Q: How does the starting nanobody sit on its target, a STAS domain-containing protein from Endozoicomonas?

Nanobody: DVQLVESGGGLVQPGGSLRLSCAASGFTGPVILMGWFRQAPGKEREFIGAIIIKNGETFYAVSEKGRFTISRDNSKNTLYLQMNSLRPEDTAVYYCAAVERDSEDGKLYLYWGQGTLVTVSS

Target: MSLERLEPGHYTLRGIVTFDNAAVVEQTGRELLLNELTAGQPQIRISLKELHQGDSATLSVCLSWLRLSGNFDTIFCFSDIPVELQALAKVCGIDNLLEASSCPVS

A: Numbering is sequential along each chain. The binder's I32, L33, F37, I52, V99, L108 and L110 cover a helical stretch of the target from V83 to V91, while its E57 and F59 face the target loop around D55. All structures and outcomes here are computed predictions, not laboratory measurements. Each round alters the best design so far, called the parent.

Q: Predict the effect of I52→F/E57→H on complex formation.

A: It is predicted to be favoured, and this becomes the parent. In CDR2, H57 rests against target Q53 and removes a negative charge beside target D55. F52 keeps target E84 and adds G54, while binder F59 reaches target L88. Charge relief and fuller packing may both help, but their effects are not separated.

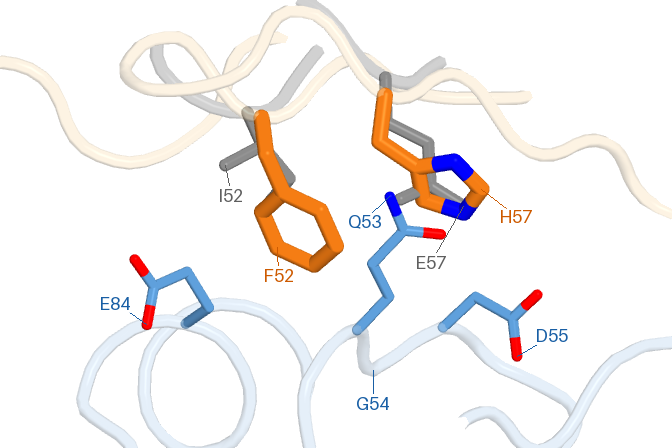
I52→F/E57→H, with old side chains gray, new ones orange, and target Q53, G54, D55 and E84 blue. In every panel, a dashed line is a polar contact in that particular model; a bond that most other predictions lack is treated as absent in the text.

Q: Sort V99→F: stronger binder, weaker binder or no change?

A: Much weaker, as modelled. V99 in CDR3 lies against target A87, and with phenylalanine no reliable binding arrangement emerges. The ring probably lacks room against the helix.

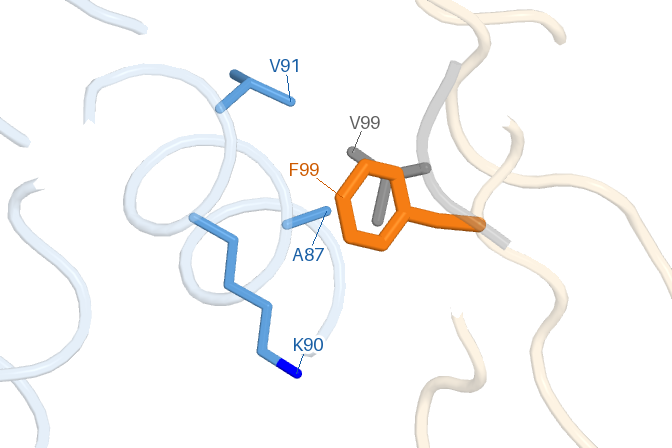
V99→F beside target A87, K90 and V91.

Q: What's L110→V likely to do to binding?

A: It is predicted to enhance it greatly, and is carried forward. This CDR3 position still touches target K90 and V91, but binder F37, F47 and F52 now reach target C92, L88 and D55, respectively. A smaller side chain may let the whole face settle closer.

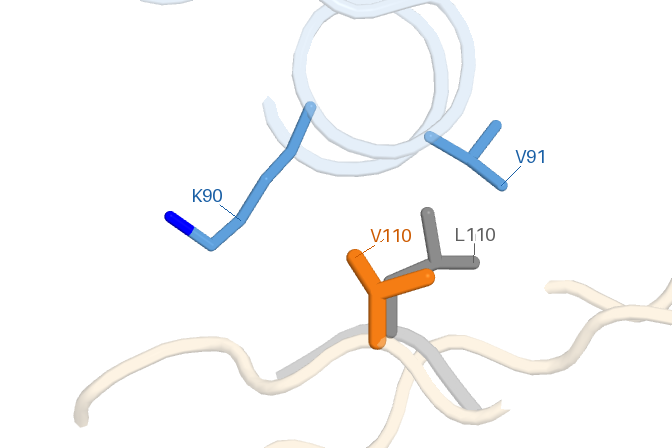
L110→V with target K90 and V91.

Q: Gain, loss or no change from H57→L?

A: A predicted loss. In this parent, H57 hydrogen-bonds to target Q53 and D55. Leucine still leans on Q53 but can form neither bond, which probably explains the cost.

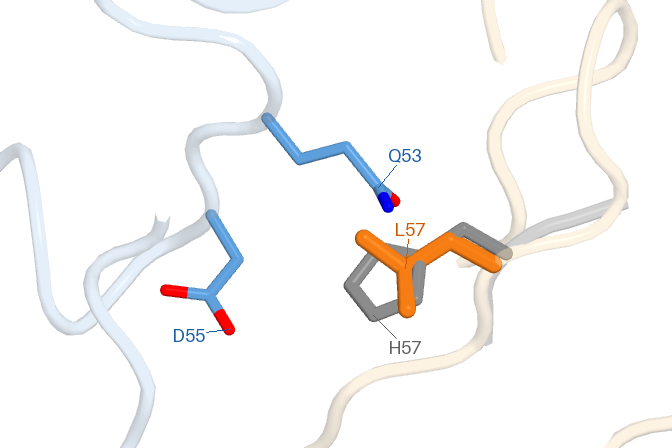
H57→L near target Q53 and D55.

Q: Does F59→M make this a weaker binder?

A: Yes, it is predicted to be weaker. F59 in CDR2 spans target D55, S56 and L88. Methionine misses S56, and binder H57 loses its bond to target D55. A flexible chain may support this patch less well than a ring.

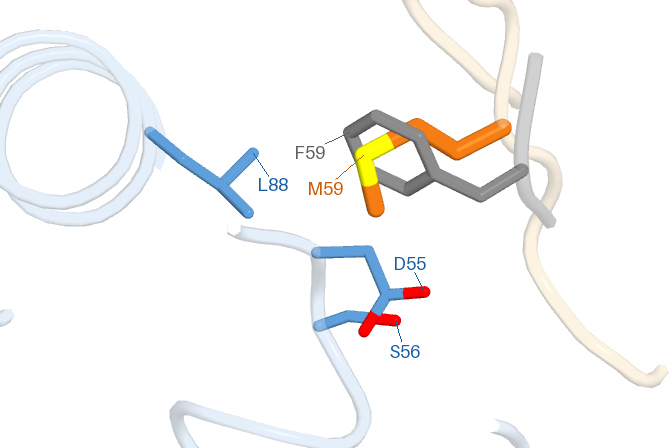
F59→M with target D55, S56 and L88.

Q: Predict how F59→N affects complex formation.

A: It is predicted to be disfavoured. Of phenylalanine's three target partners, asparagine retains only D55. It seems too short and polar to cover target L88, even though binder F52 now touches that residue.

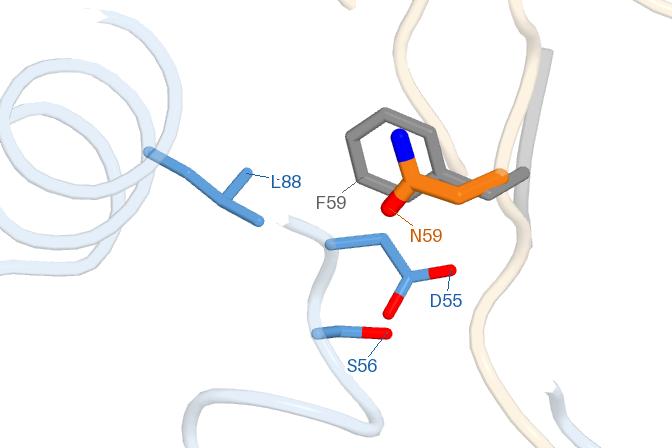
F59→N beside target D55, S56 and L88.

Q: Where does V110→I belong: stronger, weaker or unchanged?

A: Far weaker, by prediction. Target K90 and V91 stay in contact, but binder framework residues F37, F47 and V62 lose target C92, L88 and F19, respectively. Like leucine, isoleucine may prop the framework away with its extra carbon.

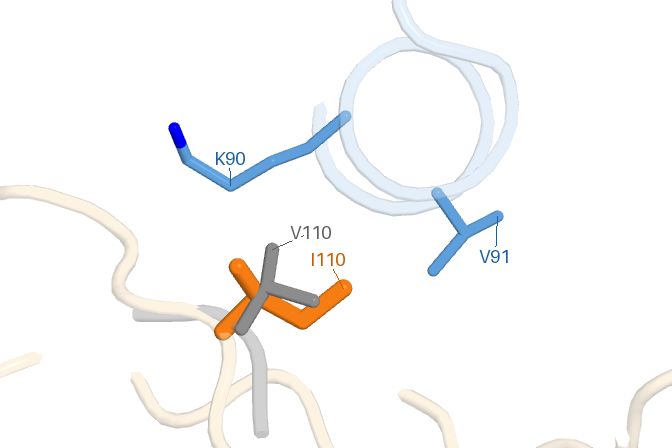
V110→I near target K90 and V91.

Q: What's V99→Y likely to do?

A: It is expected to diminish binding sharply. Valine fits against target A87 and V91, whereas tyrosine leaves the binder's placement uncertain. As with phenylalanine, crowding is the likely cause.

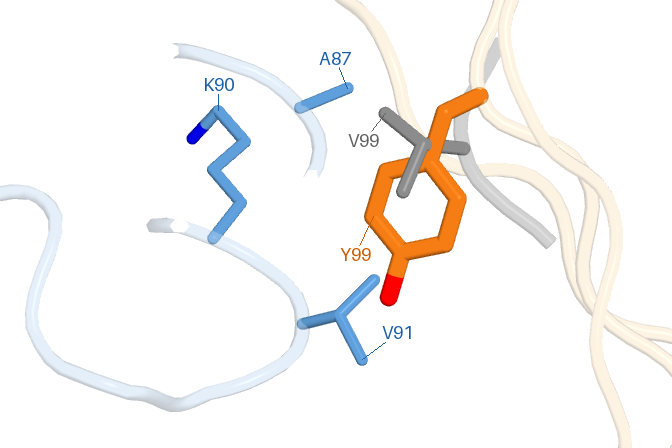
V99→Y with target A87, K90 and V91.

Q: Gain, loss or no change from R101→L/V110→L?

A: A large predicted loss. Either residue at CDR3 position 101 only grazes target V83. L110 keeps target K90 and V91, but binder F37, F47 and V99 lose target C92, L88 and V91, respectively. Earlier rounds point to position 110, though the other replacement may contribute.

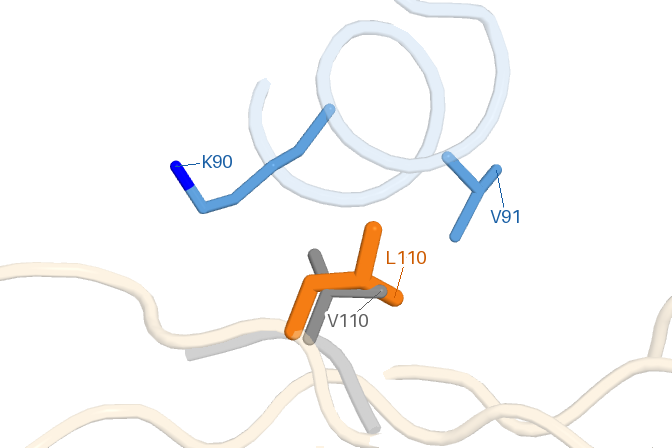
V110→L beside target K90 and V91.

Q: Would H57→D weaken binding?

A: Yes, greatly, in the prediction. Aspartate keeps a hydrogen bond to target Q53 but not to D55, which binder F59 also stops touching. Repulsion between the two carboxylates is a plausible reason.

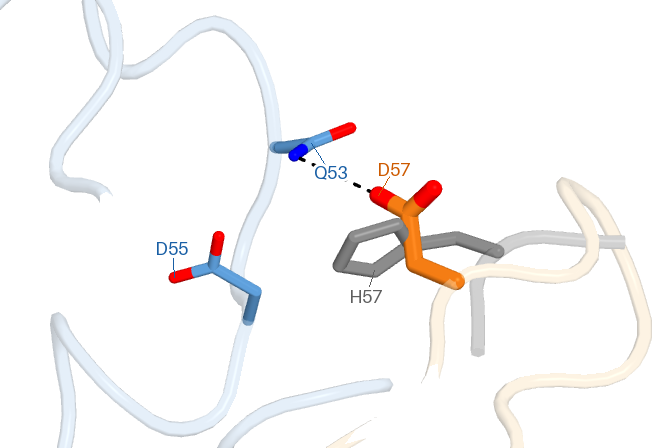
H57→D with target Q53 and D55.

Q: Predict the outcome of F52→V for complex formation.

A: It is predicted to be strongly disfavoured. Phenylalanine bridges target D55 and E84, while valine reaches only E84. Binder H57, F59 and L108 also lose contacts, suggesting that the ring steadies the wider interface.

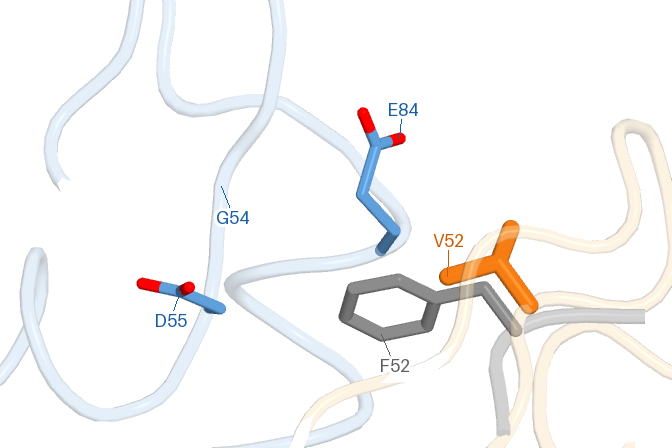
F52→V near target G54, D55 and E84.

Q: Sort H57→R: stronger, weaker or no change?

A: Weaker, as computed. Arginine keeps the hydrogen bond to target Q53 and trades the one to D55 for packing and a salt bridge. These contacts look favourable and do not explain the decline.

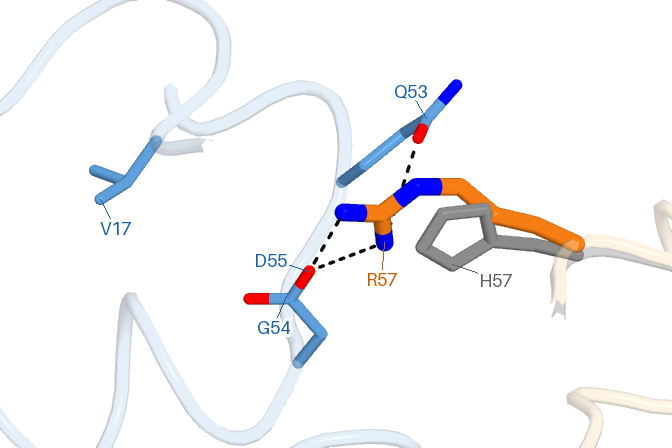
H57→R among target V17, Q53, G54 and D55.

Q: What's N55→H/A97→M likely to do to binding?

A: It is predicted to reduce it substantially. Binder position 55, in CDR2, goes from brushing target Q53 to brushing E84. In CDR3, methionine presses on target V91, which alanine hardly reaches. Binder L33 and F47 lose target L88, and binder F37 loses target C92. Added bulk might lift the framework, but neither replacement can be blamed alone.

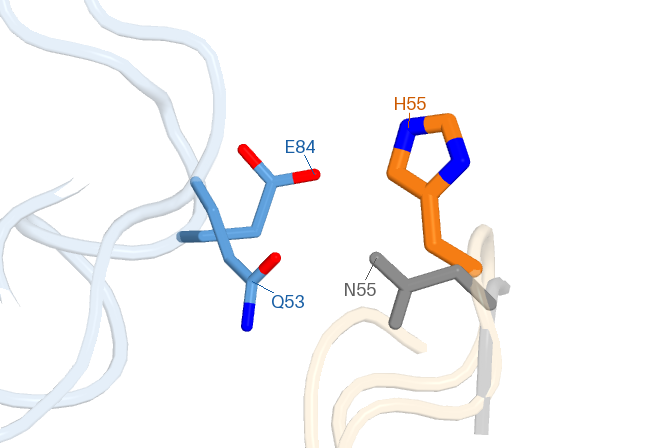
N55→H with target Q53 and E84.

Q: Gain, loss or no change from N55→D?

A: A modelled loss. Both side chains merely skim target Q53, so the contacts offer little explanation. The new negative charge may be unwelcome near the target's own D55 and E84.

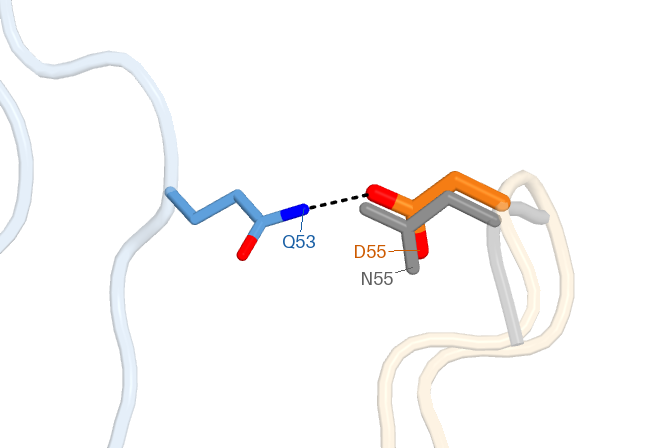
N55→D beside target Q53.

Q: Is the binder weaker with F59→R?

A: Yes, it is predicted to be much weaker. Arginine forms a salt bridge with target D55 but gives up S56 and L88, while binder F52 and H57 lose their hold on that aspartate. Charge pairing apparently cannot replace the ring's packing.

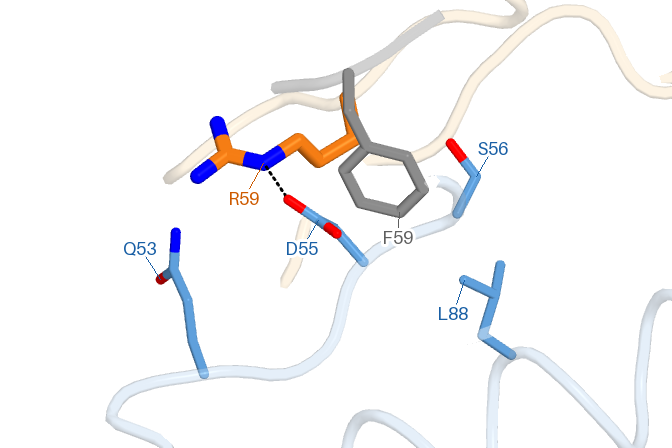
F59→R among target Q53, D55, S56 and L88.

Q: Predict what L108→E does to complex formation.

A: It is expected to be heavily disfavoured. L108 in CDR3 nestles among target V83, Q86, A87 and K90, and glutamate yields no dependable pose. Burying a charge on this largely nonpolar patch is probably costly, despite the nearby lysine.

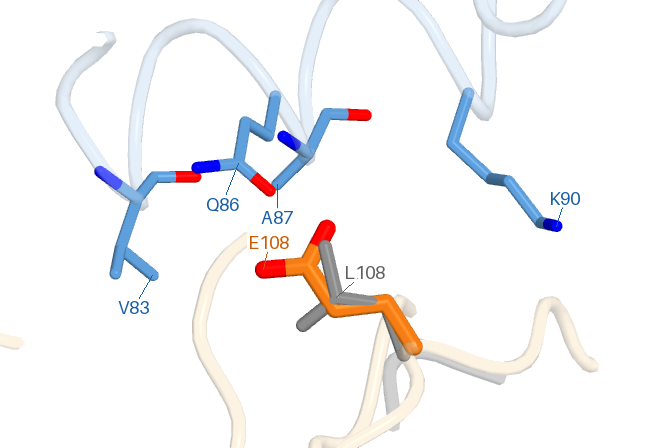
L108→E with target V83, Q86, A87 and K90.

Q: Which bin takes F59→H: stronger, weaker or unchanged?

A: Far weaker, as modelled. Histidine keeps target D55 and hydrogen-bonds to the backbone and side chain of S56, yet loses L88. Binder F52 and H57 also lose their interactions with target D55. This position seems to need hydrophobic coverage more than polar bonds.

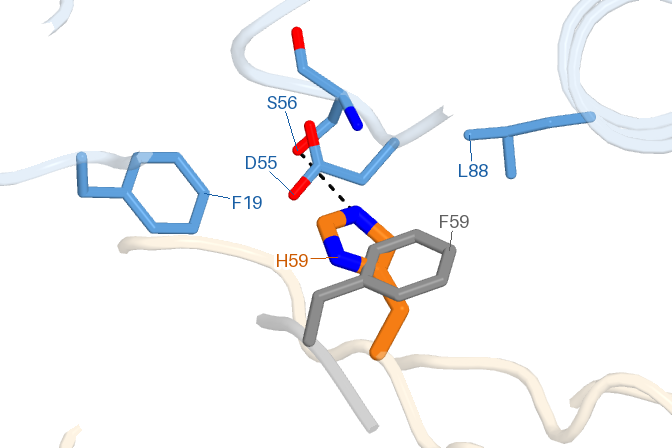
F59→H near target F19, D55, S56 and L88.

Q: What's H57→Y likely to do to binding?

A: It is predicted to enhance it, giving a new parent. Tyrosine lies against target Q53 and D55 and keeps the hydrogen bond to D55. Binder N55 takes over the bond to target Q53, although binder F52 loses target D55. A larger, neutral ring with a hydroxyl may suit this loop by combining packing with hydrogen bonding.

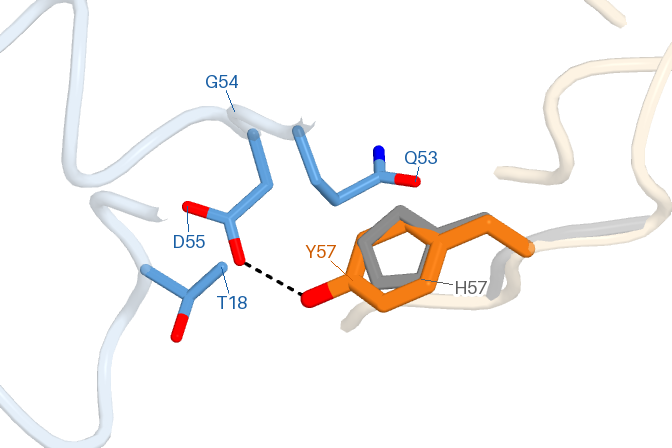
H57→Y among target T18, Q53, G54 and D55.

Q: Which design comes out best overall?

A: The one carrying I52→F/E57→Y/L110→V, which is predicted to bind far better than the start and has a confidently modelled interface.

Its sequence: DVQLVESGGGLVQPGGSLRLSCAASGFTGPVILMGWFRQAPGKEREFIGAIFIKNGYTFYAVSEKGRFTISRDNSKNTLYLQMNSLRPEDTAVYYCAAVERDSEDGKLYVYWGQGTLVTVSS

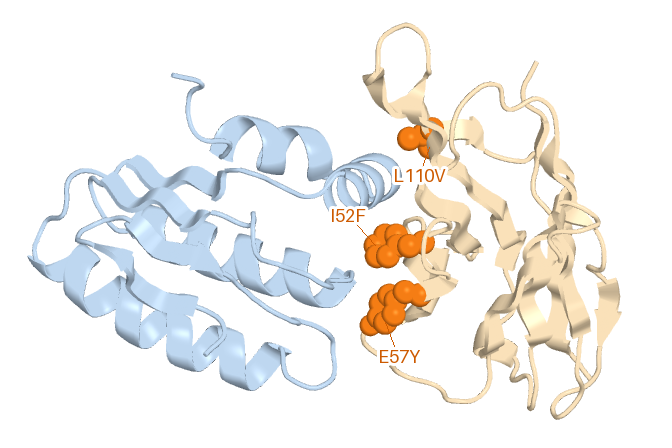
The final complex, with the target pale blue, the binder pale orange and side chains that differ from the start as orange spheres.

Q: What does this target want from a binder?

A: Against the target helix, the predictions favour close nonpolar packing, with leucine at binder position 108 and compact valines at 99 and 110. Binder I32 and L33, with framework residues F37, F47 and W112, complete that face. Toward the target's Q53–S56 stretch, they favour CDR2 aromatics: phenylalanines at 52 and 59, and a hydrogen-bonding ring at 57, where tyrosine beats histidine.

They argue against rings at binder position 99, longer chains at 110, a small residue at 52, and acids at 55, 57 or 108. They also warn against trading well-fitted packing for a polar bond, since both arginines that pair with target D55 lower predicted binding.